# Fitting a minibinder to an RNA 2',3'-cyclic phosphodiesterase

How does a small protein settle against a surface that mixes positive charges, aromatic rings and exposed backbone? Charged and polar groups need new partners when they give up water, while rings need a close fit. That is the problem posed by this site on the RNA 2',3'-cyclic phosphodiesterase of Methanocella, faced here by a helical minibinder of 93 residues.

Target sequence: MIRAFISVNLTPGIRQKIGEAERDFDMKGIKLVEPSLIHVTLKFLGNIEEAKVGEIEAALKKVSVRPFKARMRSLGGFPNPRNPRVIWVGAEGDFAELNKQVEALMEEIGFPREGRFQPHVTIGRVKFPTPEQKQDLPGLFEKYKDFDAGEMTVDSIHLMKSTLSPKGPRYDVLKEIPLAR

Starting binder: MSEEERRANREFVERVRRALEAVRDELSPEEREVALMMLKYLESNYLGPKAKVSEEKLERFFASPAADEFLELAASGRGSDAELARLLRRGLA

Predicted structure:
């Protein structure tokens, strides 16, 4: 069994810009995502048999979305920025159609559909709330209300493996699937 | 806090509650205890009123990558109830 997800991986320039903002969120109770690991998750697959990888790749190769421009901007939080579990950067672009096709193709091979899709880049997770967070996070979200990490071309999607490590997750690319031209 | 933010908090906690109910009969007694502590913690933190919750077992749950995925999906409004239940089950293991 391996833990897998489908993602759009980010360019080094965008990772650097997000990493610069991310440092302000380094406080007790928040685990930041290493800038080299940040991405847009299209779908969590959970634990899968390694034998499923070929079937998943074959399904994802049917995605018909052409390469598109995306922009990574604004900071927010889920369920809301006043008391977040997840701190994120917004992802703008034609992600809705990409996600719709990925969801439909994955459902055909046994992966339940997700509900609402809001494209984003997770930069940190609140492990436990603290008084410091309550005091400081609102100002940080205000500081970054116009944050813009820039633009990239989305030209592939990736089947990723997530491995547990004492220092957090480690990601490996199982398959890279170029978008249709 | 706005009405929209309060709704988002309720939706998040409700999704967690449904996921727990979906897998409750598959959980060991220890796993079920951690899941109920997690739910009580989230209810207290997002809905109120404040309540004490044991932190040690809960800290181990919150440290797991599967719990990270579960909580991200639940808090963002993504994922089916079946997918959330599967991720919760894995996070408790």
């Amino acid at each position: 069994m391996i833990r897998a997800f489908i993602s759009v991986n980010l360019t080094p320039g965008i990772r650097q810009k997000i990493g610069e903002a991310e440092r302000d969120f380094d406080m007790k109770g928040i685990k930041l995502v290493e800038p080299s690991l940040i991405h847009v998750t299209l779908k969590f697959l959970g634990n899968i048999e390694e034998a499923k990888v070929g079937e998943i790749e074959a399904a994802l190769k049917k995605v018909s979305v052409r390469p598109f421009k995306a922009r990574m901007r604004s900071l927010g939080g889920f369920p809301n920025p006043r008391n977040p579990r997840v701190i994120w950067v917004g992802a703008e672009g034609d992600f809705a159609e990409l996600n719709k096709q990925v969801e439909a193709l994955m459902e055909e091979i046994g992966f339940p559909r997700e509900g609402r899709f809001q494209p984003h880049v997770t930069i940190g997770r609140v492990k436990f709330p603290t008084p410091e967070q309550k005091q400081d996070l609102p100002g940080l979200f205000e500081k970054y209300k116009d944050f813009d990490a820039g633009e990239m071309t989305v030209d592939s999607i990736h089947l990723m493996k997530s491995t547990l490590s004492p220092k957090g997750p480690r990601y490996d690319v199982l398959k890279e699937i170029p978008l249709a031209r | 806090m706005s009405e929209e933010e309060r709704r988002a908090n309720r939706e998040f906690v409700e999704r967690v509650r449904r996921a727990l109910e979906a897998v409750r009969d598959e959980l060991s007694p220890e796993e079920r205890e951690v899941a109920l502590m997690m739910l009580k913690y989230l209810e207290s933190n997002y809905l109120g009123p404040k309540a004490k919750v044991s932190e040690e077992k809960l800290e181990r749950f919150f440290a797991s990558p599967a719990a990270d995925e579960f909580l991200e999906l639940a808090a963002s409004g993504r994922g089916s109830d079946a997918e959330l239940a599967r991720l919760l089950r894995r996070g408790l293991a």

Every structure, and every gain, loss or tie described here, is a computational estimate rather than a measurement. Each variant is made from the template, the best design so far, and compared with it. Residues belong to the binder unless marked as the target's.

## 1. Asp68→Arg and Arg78→Asn

Is the variant with Asp68→Arg and Arg78→Asn predicted to bind more strongly?

Result: No, it is predicted to bind far more weakly. Asp68, in helix 4, forms a salt bridge with target Lys127 and lies against target Arg125, whereas arginine only grazes target Ser74 and Trp88. In the following loop, Arg78 engages target Thr41, Glu114 and Phe117, but asparagine finds no lasting partner, and the binder shifts. Charge reversal beside basic residues is a plausible cost, though the two effects cannot be separated.

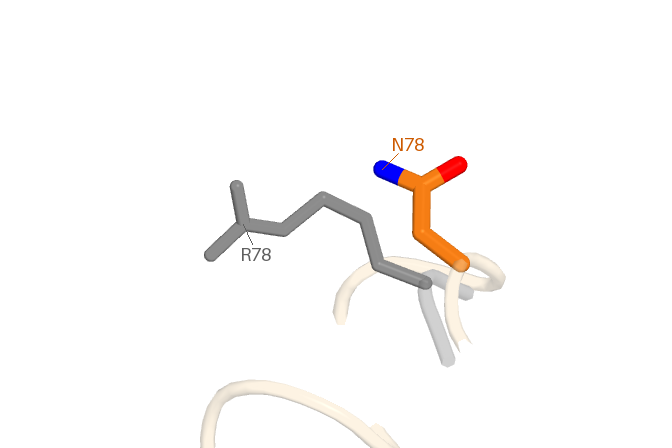
Arg78→Asn, with no target residue near enough to draw; close-ups show old side chains in gray, new ones in orange and target residues in blue. In every panel, a dashed line is a polar contact in that particular model; a bond that most other predictions lack is treated as absent in the text.

## 2. Ala75→Asn and Arg86→Gln

With Ala75→Asn and Arg86→Gln, does the binder still hold onto the target as well as before?

Result: No, its predicted hold is much poorer. Ala75, in helix 4, nestles against target Phe78 and Arg85, while Arg86, in helix 5, has no persistent contact. The variant cannot be placed reliably on the target. Asparagine may crowd a space suited to a methyl group, but either substitution could contribute.

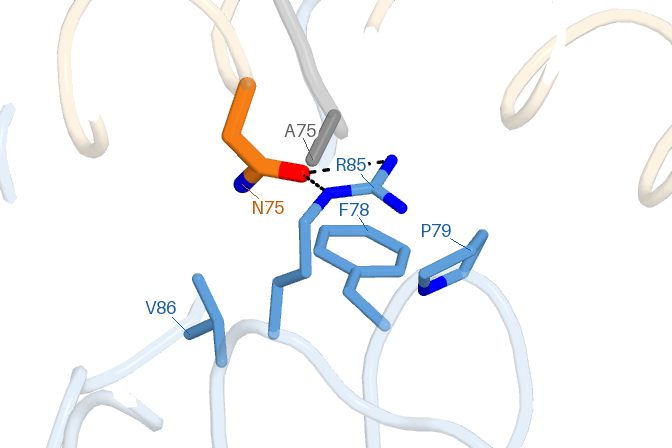
Ala75→Asn with target Phe78, Pro79, Arg85 and Val86.

## 3. Ala8→Pro

Where does the Ala8→Pro variant stand relative to the template?

Result: Far behind in predicted binding. Ala8, in helix 1, rests on target Pro79, and with proline no convincing complex emerges. Proline lacks the backbone hydrogen that a helix needs, so it probably distorts the segment facing this target loop.

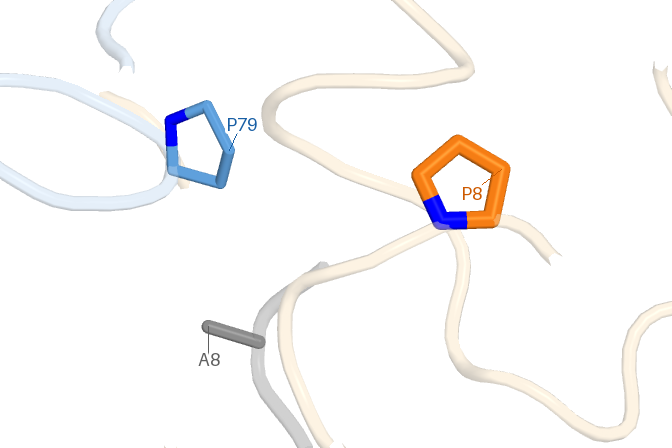
Ala8→Pro beside target Pro79.

## 4. Phe12→Ile

What does Phe12→Ile do to affinity for the target?

Result: Predicted affinity falls sharply. Phe12, a helical turn beyond Ala8, lies against target Pro79 and Arg85. With isoleucine, the binder's placement becomes uncertain. A flat aromatic face suits both proline rings and arginine side chains, and a shorter, branched residue likely cannot supply that fit.

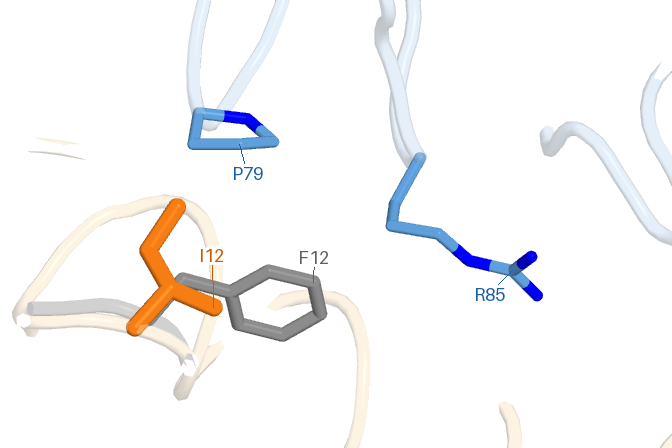
Phe12→Ile with target Pro79 and Arg85.

## 5. Ala75→Glu and Ala82→Gly

Is the variant with Ala75→Glu and Ala82→Gly likely to gain or lose affinity?

Result: It is expected to lose a great deal, and no dependable binding arrangement is found. Glutamate might seem a good partner for target Arg85, yet, like asparagine, it may be too large or polar beside target Phe78. Ala82 has no regular target contact, but glycine could loosen helix 5, so position 75 cannot take all the blame.

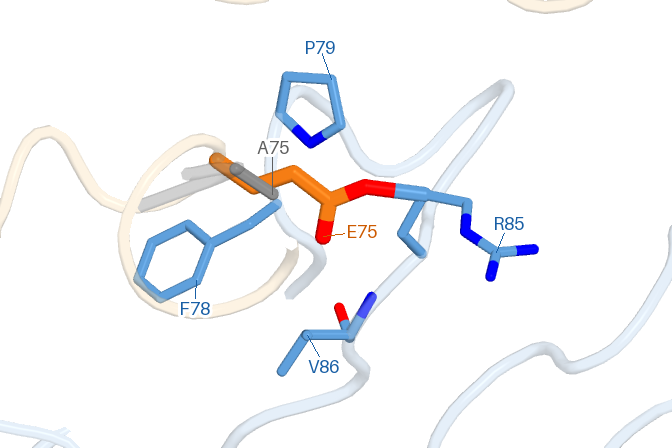
Ala75→Glu with target Phe78, Pro79, Arg85 and Val86.

## 6. Ser76→Phe

Claim: the Ser76→Phe variant binds better than the template. Agree or disagree?

Result: Disagree; it is predicted to bind worse. Ser76, at the end of helix 4, touches target Phe78. Phenylalanine also reaches target Val86, Trp88 and His120, but Ala75 loses its contact with target Arg85. The bulky ring may disturb the neighboring fit more than its added packing repays.

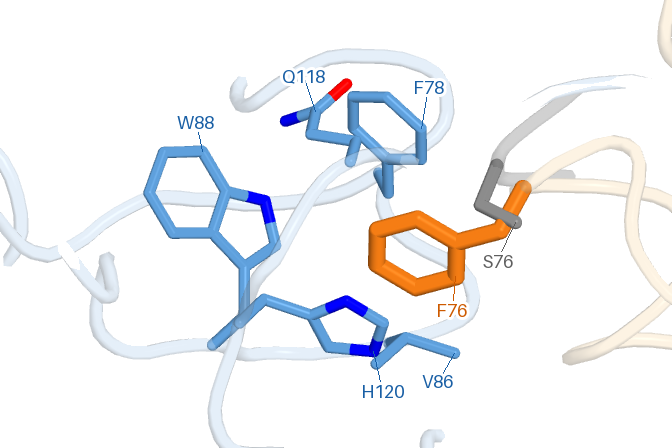
Ser76→Phe among target Phe78, Val86, Trp88, Gln118 and His120.

## 7. Arg78→His

Is the Arg78→His variant predicted to bind more strongly?

Result: Yes, its predicted binding is stronger, and it replaces the starting design as the template. Histidine keeps arginine's hydrogen bond to the backbone of target Thr41 and its contact with target Phe117. At target Glu114, a hydrogen bond and packing replace the salt bridge. Gly77 switches its backbone hydrogen bond from target Arg116 to target Gly115, and Glu83 settles against target Phe44 and Gly46. The more compact side chain may let this loop sit more snugly.

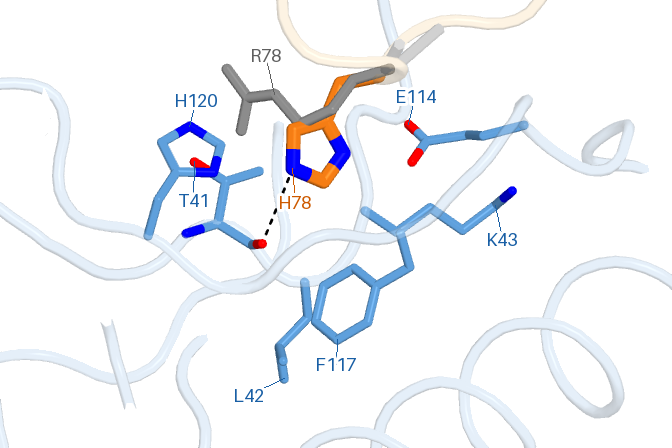
Arg78→His with target Thr41, Lys43, Glu114, Phe117 and His120.

## 8. Ser76→Ala

Does the Ser76→Ala variant hold onto the target as well as the template?

Result: No, it holds less well in the prediction. Alanine still touches target Phe78, but Glu69 leaves target Phe44, and Gly77 and His78 lose their hydrogen bonds to the backbones of target Gly115 and Thr41. Since both larger and smaller nonpolar residues fare worse, serine's size and hydroxyl may help position the adjoining loop.

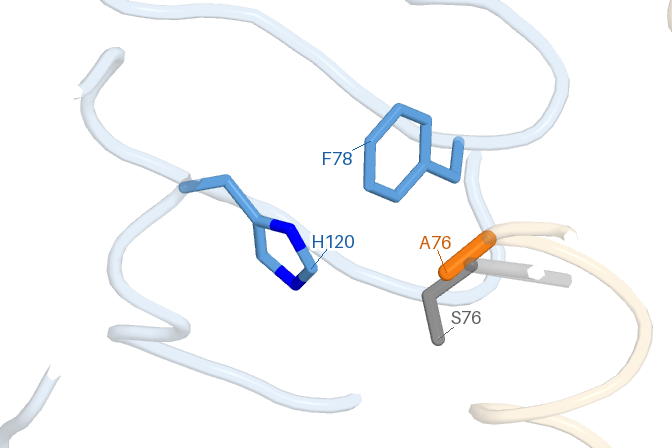
Ser76→Ala with target Phe78 and His120.

## 9. Gly79→Val

How does the Gly79→Val variant compare with the template?

Result: It falls behind in modelled binding. The backbone of loop residue Gly79 hydrogen-bonds to target Glu114, whereas valine leans on target Phe44. Ser80 picks up a bond to target Glu114, but Gly77 and His78 lose theirs to target Gly115 and Thr41. Valine restricts the backbone far more than glycine and probably reshapes the loop.

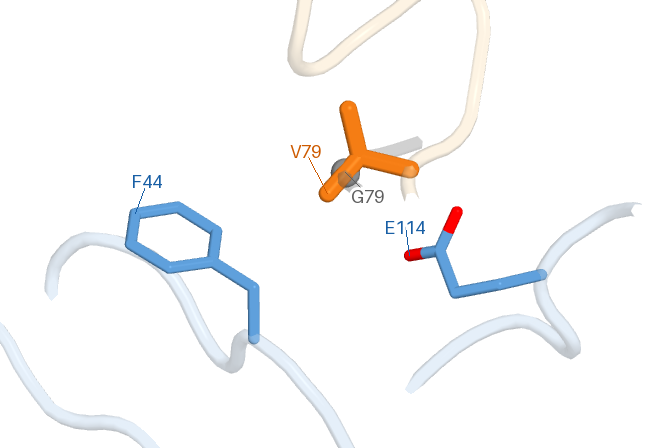
Gly79→Val with target Phe44 and Glu114.

## 10. Glu72→Ala

What effect does Glu72→Ala have on affinity?

Result: Computed affinity drops steeply. Glu72, in helix 4, forms a salt bridge with target Arg125, hydrogen-bonds to target Thr122 and touches target Val86. Alanine retains only packing against target Arg125. The binder shifts, Asp68 loses its salt bridge to target Lys127, and new contacts elsewhere do not compensate. The carboxylate appears to anchor this helix on the target's strands.

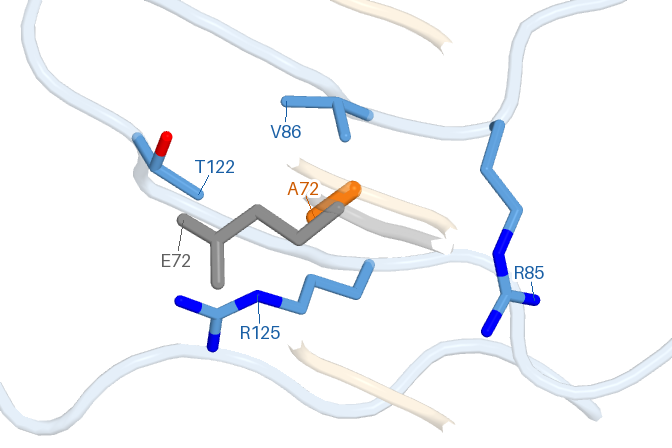
Glu72→Ala with target Arg85, Val86, Thr122 and Arg125.

## 11. Glu43→Phe

Should the Glu43→Phe variant be expected to gain or lose affinity?

Result: A large loss is predicted. Glu43, in helix 2, makes no sustained contact with the target, yet the variant has no trustworthy bound position. The interface contacts do not explain this outcome.

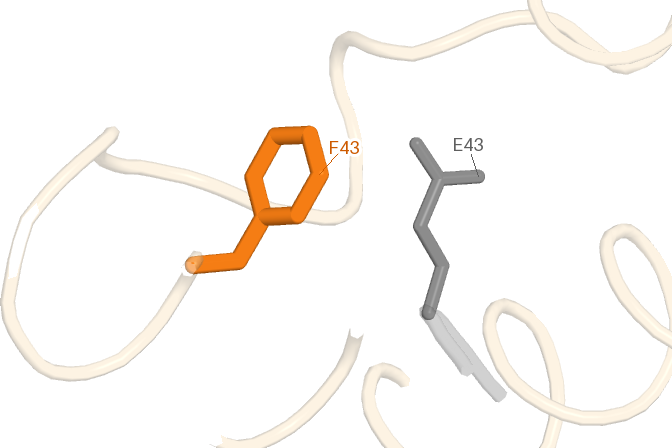
Glu43→Phe, with no target residue close enough to show.

## 12. Arg15→Thr and Glu83→Asn

Claim: Arg15→Thr with Glu83→Asn makes a better binder than the template. Agree or disagree?

Result: Agree; it is predicted to bind better, and both substitutions join His78 in the template. Arg15, in helix 1, only brushes target Gly115, and threonine has no lasting contact. In helix 5, Asn83 trades glutamate's packing against target Phe44 and Gly46 for a hydrogen bond to target Glu114.

The binder shifts, so that Leu71 meets target Arg85 and Glu72 bonds to target His120. Tyr46 moves its hydrogen bond from the backbone of target Asn83 to that of target Arg85, while Glu11 loses its salt bridge with target Arg116. Removing a negative charge near target Glu114 may help, but neither substitution is tested alone.

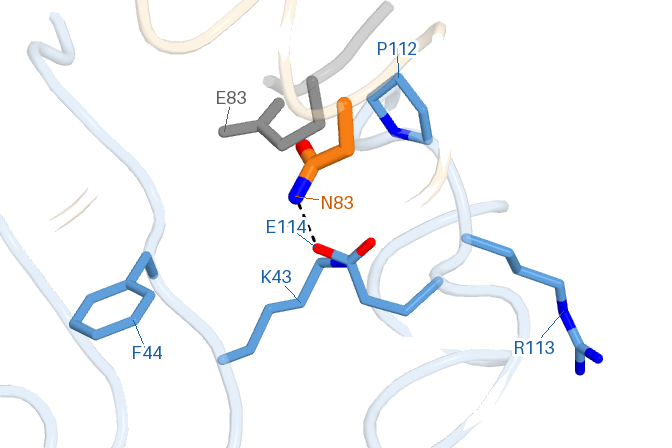
Glu83→Asn with target Lys43, Phe44, Pro112, Arg113 and Glu114.

## 13. Met1→Lys and Leu73→Tyr

Is the variant with Met1→Lys and Leu73→Tyr predicted to bind more strongly?

Result: No, weaker binding is predicted. At the N-terminus, lysine keeps methionine's contact with target Arg82 but brings like charges together. In helix 4, tyrosine keeps leucine's contact with target Glu114, and also lies against target Phe44 and bonds to its backbone. Meanwhile, His78 lets go of target Gln118, and the Tyr46 hydrogen bond returns to target Asn83. Repulsion, rearrangement or both could be responsible.

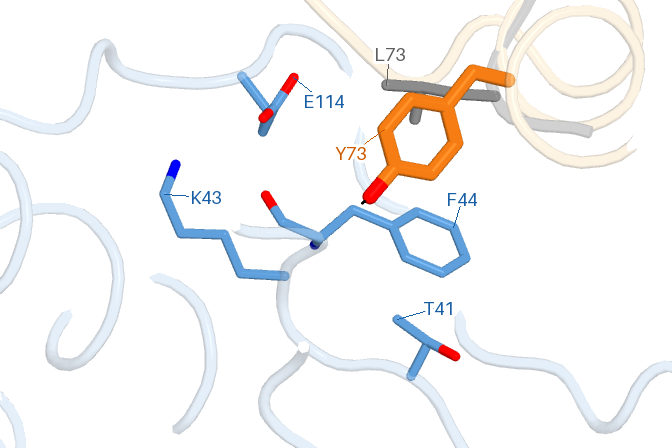
Leu73→Tyr with target Thr41, Lys43, Phe44 and Glu114.

## 14. Tyr46→Val and Glu55→Ile

With Tyr46→Val and Glu55→Ile, does the binder hold on as well as before?

Result: No, its modelled hold is far weaker, with no reliable docking position. Tyr46, in helix 2, sits against target Pro79 and Asn83 and hydrogen-bonds to the backbone of target Arg85. Valine has neither the reach nor the hydroxyl, making it the likelier cause. Glu55, in helix 3, has no consistent target contact, though its replacement may also matter.

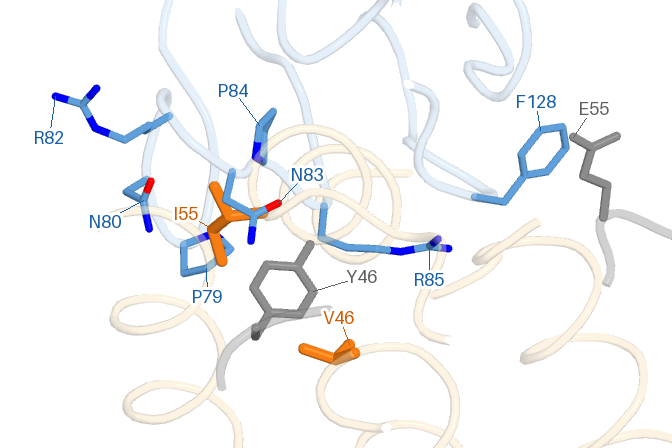
The Tyr46→Val and Glu55→Ile variant, with target residues including Pro79, Asn83, Arg85 and Phe128.

## 15. Ala8→Gly

Where does the Ala8→Gly variant stand against the template?

Result: About level in predicted binding, so the template keeps alanine. Without the methyl group, position 8 only skims target Pro79. That packing seems dispensable, which supports the idea that proline's penalty comes from distorting the helix.

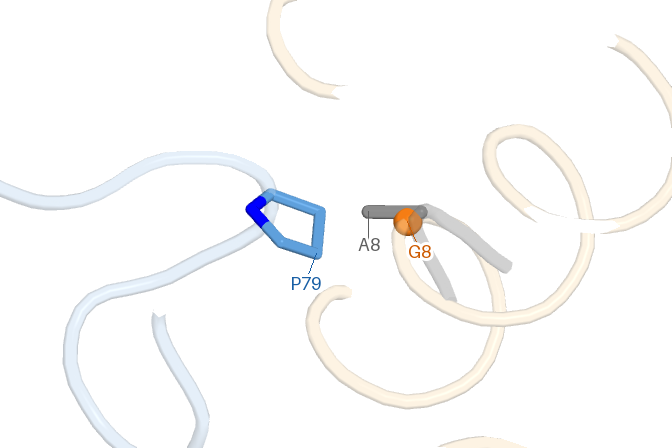
Ala8→Gly beside target Pro79.

## 16. Glu55→Phe and Glu72→Ser

How do Glu55→Phe and Glu72→Ser together affect affinity?

Result: Predicted affinity decreases greatly, and the complex is poorly defined. Glu72 now bonds with target His120, Thr122 and Arg125, a network that short, uncharged serine is unlikely to maintain. This agrees with Glu72→Ala, although replacing Glu55, which lacks a steady target partner, may add to the loss.

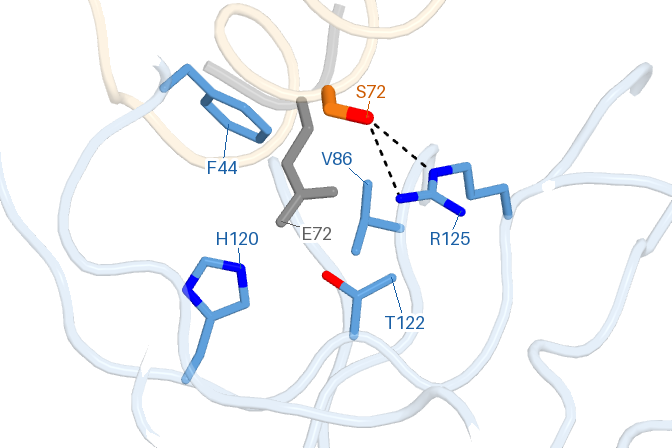
Glu72→Ser with target Phe44, Val86, His120, Thr122 and Arg125.

## 17. Glu69→Lys

Is the Glu69→Lys variant likely to gain or lose affinity?

Result: It is predicted to lose heavily. Glu69, in helix 4, forms a salt bridge with target Arg3 and rests against target Phe44. Lysine keeps neither contact, and the binder shifts, parting Glu72 from its hydrogen bond with target His120 and Tyr46 from its bond with target Arg85. This basic patch apparently favors a negative partner.

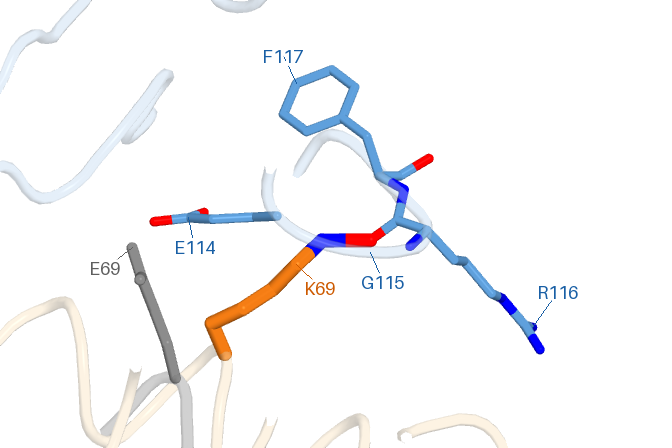
Glu69→Lys with target Glu114, Gly115, Arg116 and Phe117.

## 18. His78→Ser

Claim: the His78→Ser variant binds better than the template. Agree or disagree?

Result: Disagree; predicted binding is about equal, and histidine stays. In this template, His78 pairs its backbone with those of target Gly115 and Arg116 and also bonds to target Gln118. Serine loses that last contact but still bonds to both backbones. Elsewhere, Leu73 moves from target Glu114 to target Phe44, and Tyr41 meets target Phe128. Such adjustments, together with the retained hydrogen bonds, may make the ring unnecessary.

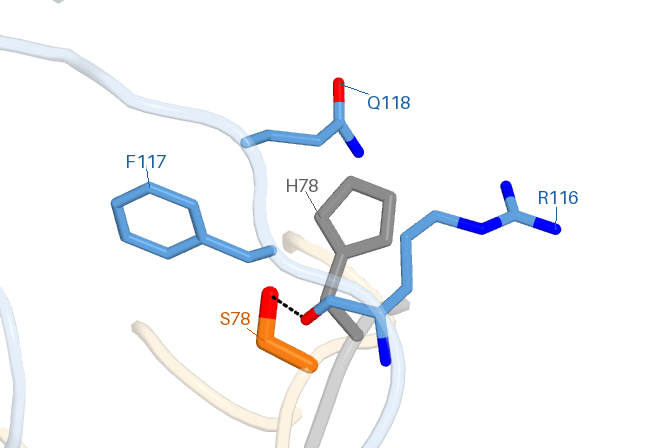
His78→Ser with target Arg116, Phe117 and Gln118.

## Which design comes out best?

Variant 12, carrying Arg15→Thr, Arg78→His and Glu83→Asn, is predicted to bind far better than the starting design, and its interface is modelled with confidence.

Final sequence: MSEEERRANREFVETVRRALEAVRDELSPEEREVALMMLKYLESNYLGPKAKVSEEKLERFFASPAADEFLELAASGHGSDANLARLLRRGLA

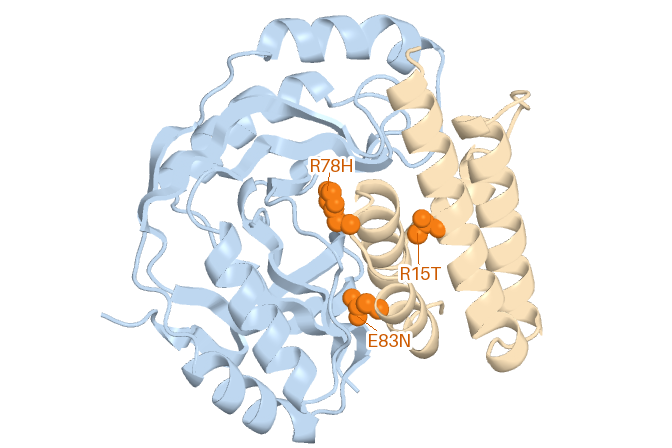
The final complex, with the target in pale blue, the binder in pale orange and side chains that differ from the start as orange spheres.

## What does this target want from a binder?

The predictions favor an acidic face on helix 4, with Glu72 reaching target His120, Thr122 and Arg125, and Glu69 pairing with target Arg3. Asp68, beside target Arg85 and Lys127, fits this pattern on less direct evidence. They also favor aromatic rings around target Pro79: Phe12 and probably Tyr46. Against target Phe78, small side chains fare best, namely Ser76 and probably Ala75.

Along the target loop from Glu114 to Gln118, the favored design offers flexible Gly79 and a compact polar residue at position 78, either histidine or, in the final setting, serine. Neutral Asn83 near target Glu114 is favored in combination with Thr15.

The predictions argue against reversing helix 4's negative charges, shortening Glu72, putting proline at position 8, adding bulk at positions 76 or 79, or replacing Glu43 with phenylalanine. Extra contacts at one position can come with weaker predicted binding when existing ones are lost elsewhere.